# Editing a minibinder against a redoxin family protein

The target is a redoxin family protein from Actinomycetes, possibly just one domain of it, and the binder is a helical chain of 69 residues. All structures here are computed, and every change in binding comes from prediction, not experiment.

Target sequence: MSLRAVSTLVAGAVLVLTGCSTGVADGDSEGSEGSTGDGSTGSVATPPETDLAFTAETLDGSPFDGETLAGRPAVLWFWAPWCPTCRAQAPGVSRLAEQYDGQVSVVGVGGLADEGDIRDFAVQVDGPTHLIDEDGEVWRHFGVTAQSTYLVLDADGGVVAEGYLDDHVLADKVEGLVG

Starting design: QPTYAENAFRVYLRLKELYGEKDIISEVLKEEYEEGEYEKYEGEESYEEFYRRLRERFLRKLRERRRRQ

Structure prediction before any mutation:
Amino acid sequence: MSLRAVSTLVAGAVLVLTGCSTGVADGDSEGSEGSTGDGSTGSVATPPETDLAFTAETLDGSPFDGETLAGRPAVLWFWAPWCPTCRAQAPGVSRLAEQYDGQVSVVGVGGLADEGDIRDFAVQVDGPTHLIDEDGEVWRHFGVTAQSTYLVLDADGGVVAEGYLDDHVLADKVEGLVG
Amino acid sequence: QPTYAENAFRVYLRLKELYGEKDIISEVLKEEYEEGEYEKYEGEESYEEFYRRLRERFLRKLRERRRRQ
């Protein structure tokens, strides 16, 4: 009846904290600004992304521009095709993608395998926009260190949750972003 | 410190550049995960030791493939 066998440690480790420099919010502001950069400061967080400035290839071969994620909550799901935990996550991710279509972007980022294996897995998971990240560029961009993990972003690109999340926890986080 | 995923991508890219045979590389990474080796070696193994170990597994599989052709 209960299936919570998967270690949670993968979830915790991750990602965003070690994501290179994520913590360097510090560079943000202390008056070092002043000059030209963003003349109109006012402590308004510019589009944070921190970064959503990446590109990738979708399952159907079209280019994907990461900046299109700005303005809506997003769930990025990082998976490998040989990962049993990832396979177990897929139905829940698929349901969220369908349930919140048009309200939350649900993006799967496949890696740690060759393109063929990534595509074979992705075609079995309906709902998410699937990115084929054979070379790990998107994983590196976000500082992702393990498969079967998530990055949950609010509409401003702020990190709401990261790492491994139980299906119900993920669903609760996403629901909170829509409300 | 580099994590398993970071080191695995580095090995993937390095073997792909040297040999191609991407499906064999993918199989090697799968086997490492299934055997739990990544948990066993976290923190103890340098990247070069990790690379050498995976490369040897890769090369065994490559030789096996060539014998079947």

The binder rests its first two helices on a site made mostly of loops. On the first, Phe9 lies against the target's Gly111, Leu112, Asp135, Gly136 and Trp139, Tyr12 hydrogen-bonds to Glu134, and Lys16 forms a salt bridge with Asp135. On the second, Lys22 pairs with the target's Glu134, Ser26 hydrogen-bonds to the backbone of Asp114, Leu29 touches Leu112, and Lys30 and Tyr33 meet Trp82.

Each variant is built on the best design so far, called the template, and compared with it. Edits always refer to binder residues.

## Tyrosine in place of Phe9, phenylalanine in place of Tyr33

Should the binder carry tyrosine at 9 and phenylalanine at 33, its predicted affinity falls sharply. In the template, Phe9 sits between the target's Leu112 and Trp139, while Tyr33 covers Trp82, Pro84 and Gln147. One ring gains a hydroxyl and the other loses one. The variant has no reliable placement on the target, and this comparison cannot separate the edits. Neither is kept.

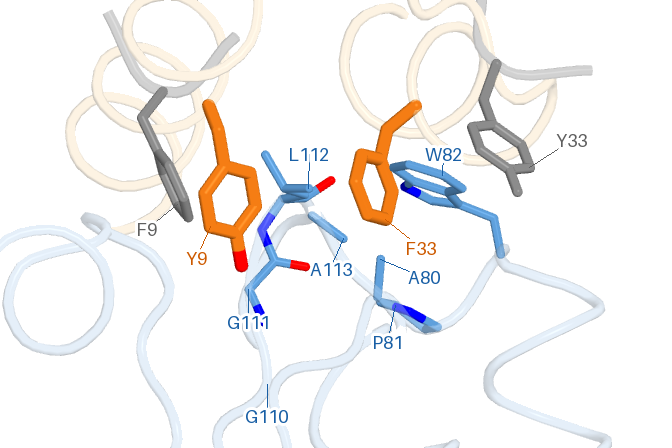
Tyrosine at 9 and phenylalanine at 33, overlaid on the template's pose near the target's Trp82 and Leu112, with old side chains gray, new ones orange and target residues blue. Only one of the repeated predictions is pictured each time, with dashes for its possible hydrogen bonds; only those that persist from model to model count as bonds in the text.

## Threonine in place of Ser26, glutamate in place of Lys30

With threonine at 26 and glutamate at 30, modelled binding worsens greatly. Ser26 had fitted against the target's Ala113 and the Asp114 backbone, and Lys30 against Trp82, but no trustworthy pose remains. Threonine's extra methyl may crowd the loop, or glutamate may be unwelcome near an acidic surface. Both edits are dropped.

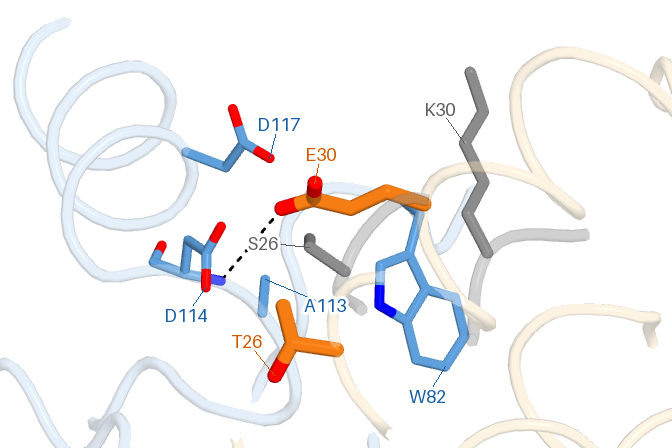
Threonine at 26 and glutamate at 30, with the target's Trp82, Ala113, Asp114 and Asp117.

## Tyrosine in place of Phe9

Given tyrosine at 9 alone, the model expects much weaker binding. It can no longer dock the binder with confidence, so this edit would suffice to explain the earlier result with phenylalanine at 33. The ring sits close to the target's Gly111, Leu112 and Gly136, where a hydroxyl probably lacks room or a hydrogen-bond partner. Phe9 stays.

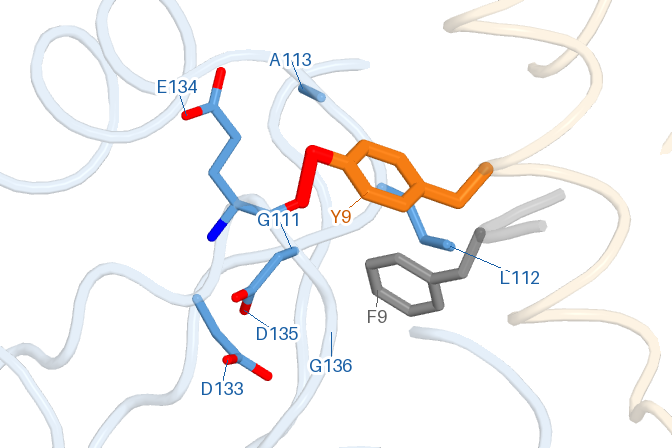
Tyrosine at 9 beside the target's Gly111 to Ala113 and Asp133 to Gly136.

## Threonine in place of Leu29, phenylalanine in place of Tyr33

Assuming the binder acquires threonine at 29 and phenylalanine at 33, the predicted complex is far less stable. Its geometry is too uncertain to assign contacts. Threonine is shorter, more polar and less suited to a helix than leucine, and may give up the nonpolar contact with the target's Leu112. The lost hydroxyl at 33 could also contribute. The template is unchanged.

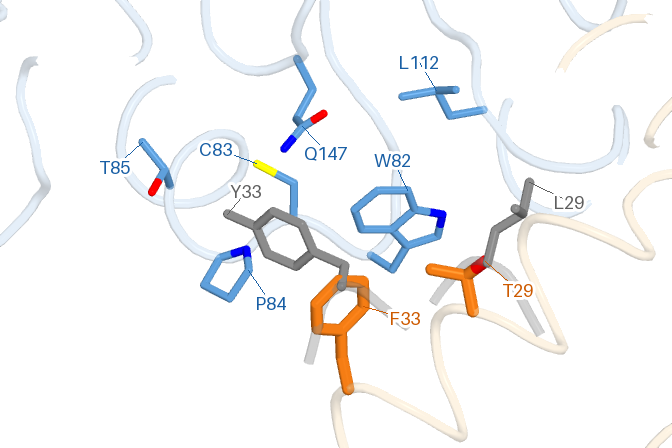
Threonine at 29 and phenylalanine at 33, superposed on the template's pose by the target's Trp82, Pro84, Leu112 and Gln147.

## Proline in place of Tyr4

Should the binder carry proline at 4, its predicted affinity rises substantially. Neither residue touches the target consistently, yet the pose shifts. The binder's Thr3 and Ala5 leave the target's Thr145, and Ala5 also leaves Trp139. In exchange, Ala8 reaches Trp82, Phe9 reaches Thr145 and Tyr12 reaches Leu112.

Proline restricts the backbone and is often comfortable at the start of a helix, so it may help the first helix seat differently. This variant becomes the template.

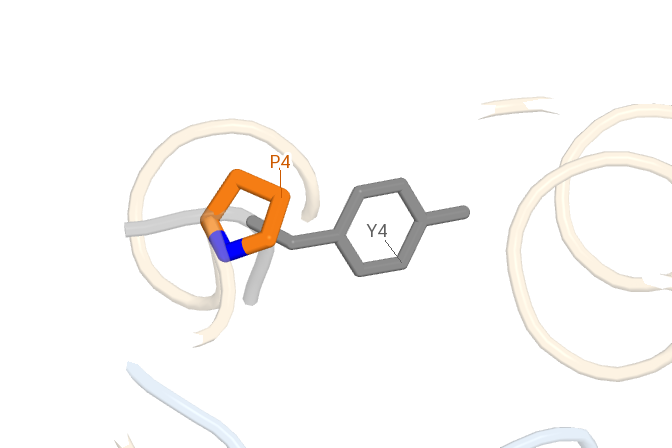
Proline at 4, with the previous binder overlaid on the new pose and no target residue near enough to draw.

## Phenylalanine in place of Tyr47

With phenylalanine at 47, computed binding is about the same. The position lies on the fourth helix, and neither ring makes a lasting contact with the target, so the hydroxyl appears to matter little to the interface. The template keeps Tyr47.

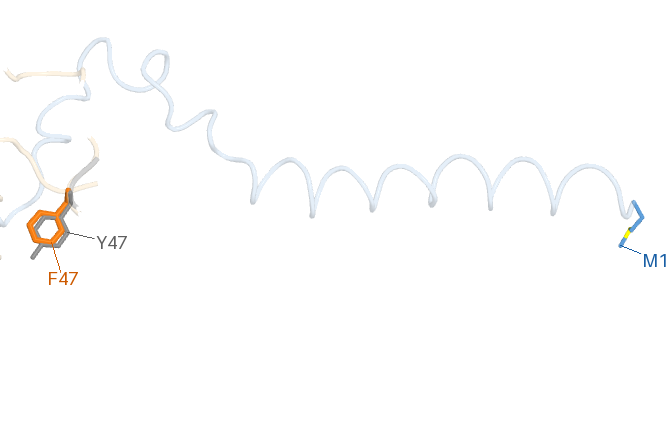
Phenylalanine at 47, shown with the target's Met1.

## Methionine in place of Gln1, phenylalanine in place of Leu29

Given methionine at 1 and phenylalanine at 29, expected binding is greatly diminished. The model finds no convincing arrangement for the complex. Gln1 had no regular partner, whereas Leu29 rests on the target's Trp82 in the current template. A larger, rigid ring fitting poorly there is the likelier cause, though the edits are not tested apart. Neither is carried forward.

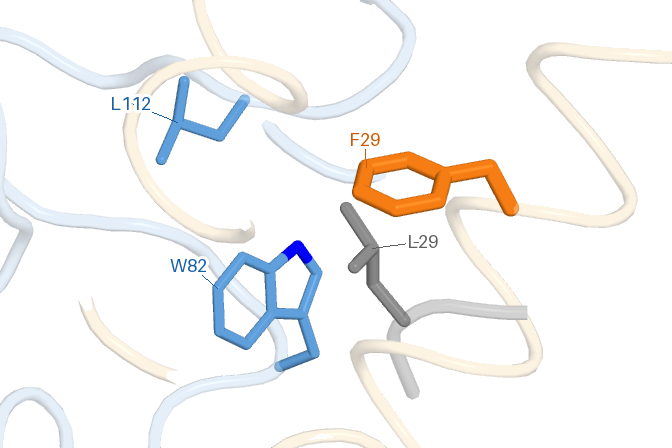
Phenylalanine at 29, placed on the template's pose beside the target's Trp82 and Leu112.

## Aspartate in place of Glu6, asparagine in place of Asp23

Assuming aspartate at 6 and asparagine at 23, the modelled complex is much less stable. In the template, Glu6 touches the target's Thr145 and Asp23 touches Asp114, but the variant cannot be positioned reliably. One edit shortens a side chain and the other removes a charge. The contacts do not explain so large an effect from such modest changes. Both are discarded.

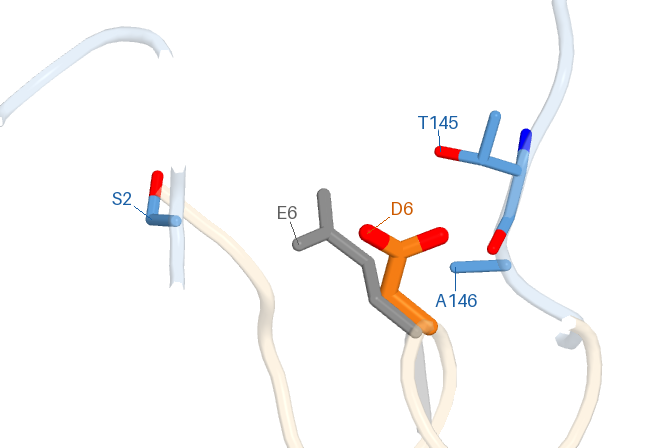
Aspartate at 6, overlaid on the template's pose near the target's Ser2, Thr145 and Ala146.

## Isoleucine in place of Arg10, tyrosine in place of Lys22

Should the binder carry isoleucine at 10 and tyrosine at 22, its predicted affinity drops steeply. Position 10 has no persistent target contact before or after. Tyr22 still lies against the target's Asp114 and Glu134, but trades lysine's salt bridges with Glu134 and Asp135 for a hydrogen bond to Asp135. A bulky ring may sit badly among these acids, or isoleucine may unsettle the first helix. The template stands.

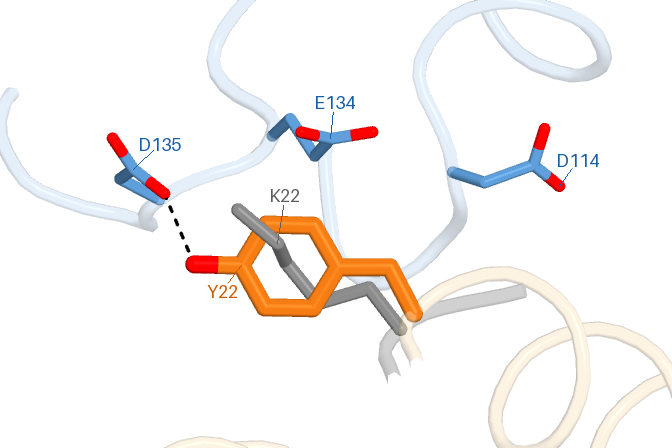
Tyrosine at 22 among the target's Asp114, Glu134 and Asp135, with the template overlaid on the new pose.

## Methionine in place of Leu13, alanine in place of Lys22

With methionine at 13 and alanine at 22, predicted binding improves. Leu13 only grazed the target's Asp135 and Arg140, whereas the longer, flexible methionine settles against Gly136. Ala22 still touches Asp114 and Glu134, and the binder's Lys16 moves its packing from Asp135 to Glu134.

Both salt bridges from position 22 are gone, so their loss alone is unlikely to explain the tyrosine variant. Neither edit can be credited separately, and together they form the new template.

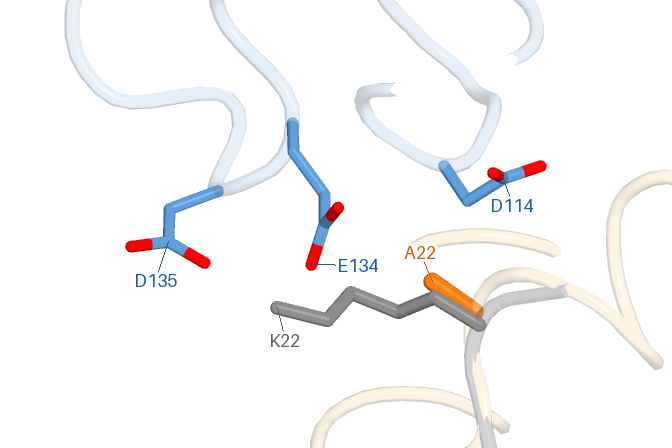
Alanine at 22 facing the target's Asp114, Glu134 and Asp135.

## Glutamine in place of Glu37

Given glutamine at 37, the model expects essentially unaltered binding. Glu37, on the third helix, hydrogen-bonds to the target's Thr85, while glutamine holds no steady contact. The binder's Glu6 also stops packing against Thr145. The bond to Thr85 seems to contribute little, perhaps because water competes for it at the interface's edge. Glu37 is retained.

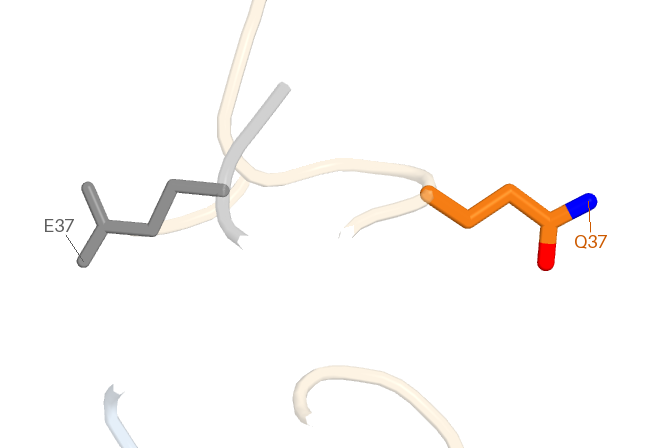
Glutamine at 37, with the template superposed on the new pose and no target residue within drawing range.

## Aspartate in place of Glu6, arginine in place of Tyr33

Assuming the binder acquires aspartate at 6 and arginine at 33, the computed complex is less stable. Aspartate keeps a hydrogen bond to the target's Thr145 but loses glutamate's packing there. Arginine still touches Trp82, though a flexible, charged chain may cover it less well than a ring. Either edit could be responsible, and neither is adopted.

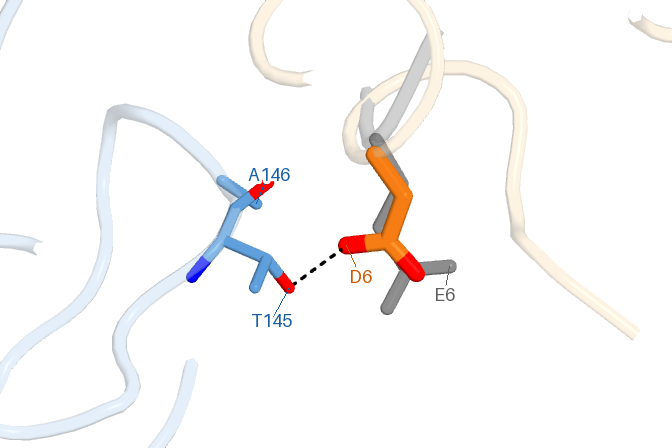
Aspartate at 6 next to the target's Thr145 and Ala146.

## Tyrosine in place of Ser26

Should the binder carry tyrosine at 26, its predicted affinity falls a long way. Serine hydrogen-bonds to the target's Asp114, including its backbone. Tyrosine loses those bonds and spreads across Pro81, Trp82, Ala113 and Asp117.

The pose shifts, and the binder's Ala8 and Phe9 gain contacts, but Glu6 leaves Thr145 and Tyr12 loses its bond to the Glu134 backbone. As the threonine variant also suggests, this spot seems to suit only a small side chain. Ser26 stays.

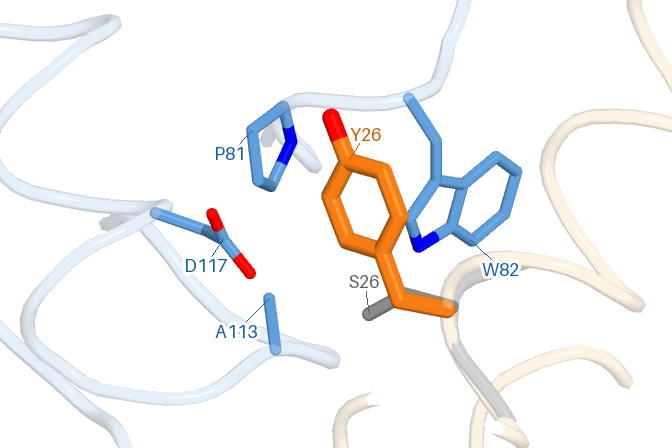
Tyrosine at 26 against the target's Pro81, Trp82, Ala113 and Asp117, with the template overlaid on the new pose.

## Alanine in place of Glu6

With alanine at 6, modelled binding worsens. A backbone hydrogen bond to the target's Thr145 is present, but glutamate's packing is gone, and the binder's Ala8 loses Trp82. New contacts, including a salt bridge from the binder's Glu17 to Arg140, do not compensate. As with aspartate, the shorter side chain probably cannot lie along Thr145. Glu6 is kept.

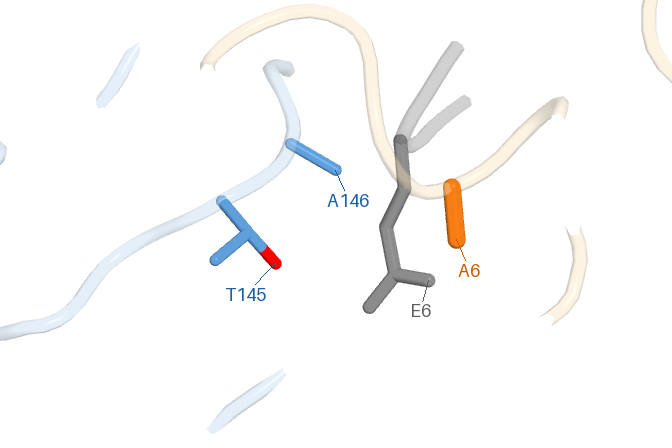
Alanine at 6 beside the target's Thr145 and Ala146.

## Aspartate in place of Lys30

Given aspartate at 30, expected binding is diminished. Lysine's long chain lies against the target's Trp82, which aspartate only brushes. The binder shifts toward Pro84, Ala146 and Gln147, losing the hydrogen bonds from its Glu6 to Thr145 and its Tyr12 to the Glu134 backbone. Together with the glutamate variant, this suggests that an acid is a poorer partner for the tryptophan than lysine. The edit is dropped.

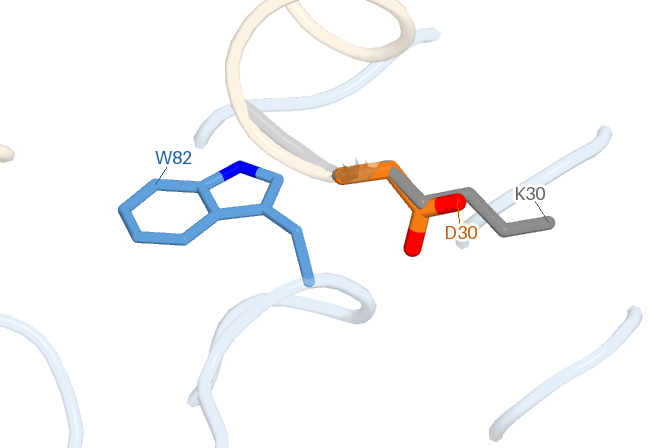
Aspartate at 30 near the target's Trp82, with the template superposed on the new pose.

## Threonine in place of Glu6, proline in place of Glu37

Assuming threonine at 6 and proline at 37, the predicted complex is less stable. Threonine only skims the target's Thr145 and Ala146, proline scarcely reaches Pro84, and the hydrogen bonds to Thr145 and Thr85 disappear. Glutamine at 37 gave up the latter at little cost, which points toward position 6, although proline could also distort the third helix. Neither edit is kept.

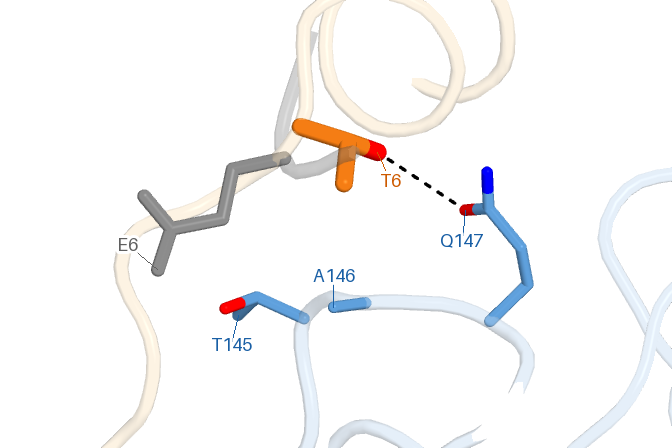
Threonine at 6 alongside the target's Thr145, Ala146 and Gln147.

## The resulting design

The best design carries proline in place of Tyr4, methionine in place of Leu13 and alanine in place of Lys22. It is predicted to bind far better than the start, with a confidently modelled interface.

Final sequence: QPTPAENAFRVYMRLKELYGEADIISEVLKEEYEEGEYEKYEGEESYEEFYRRLRERFLRKLRERRRRQ

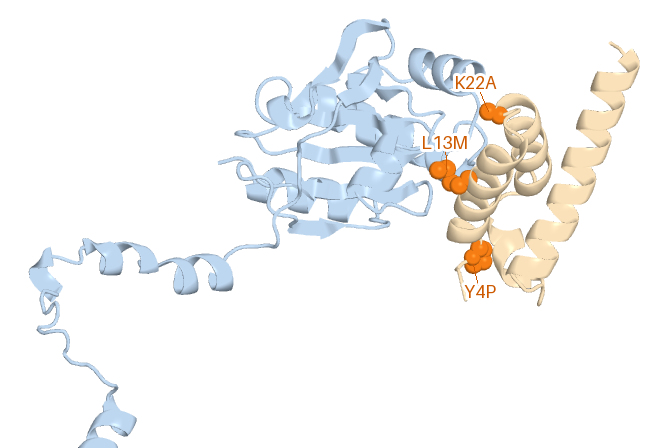
The whole final complex, with the target pale blue, the binder pale orange and the side chains that differ from the start as orange spheres.

## What this target wants from a binder

On the first helix, the predictions favor phenylalanine at 9, without a hydroxyl, against the target's Leu112, Trp139 and Thr145. They favor a long glutamate at 6 for Thr145, and proline at 4, which seems to act indirectly. Tyr12, bonded to the backbone of Ala113 and Glu134, and Lys16, paired with Asp135, also carry the modelled interface, though neither is varied. Methionine at 13 and alanine at 22 are favored as a pair.

On the second helix, the predictions favor a small serine at 26 that bonds to the target's Asp114. They also favor the binder's Leu29, Lys30 and Tyr33 around Trp82, although the evidence at 29 and 33 comes only from paired edits. Glutamine at 37 and phenylalanine at 47 are tolerated.

The predictions argue against tyrosine at 9, bulk at 26, shorter side chains at 6 and an acid at 30, and less certainly against a large ring at 22 or 29.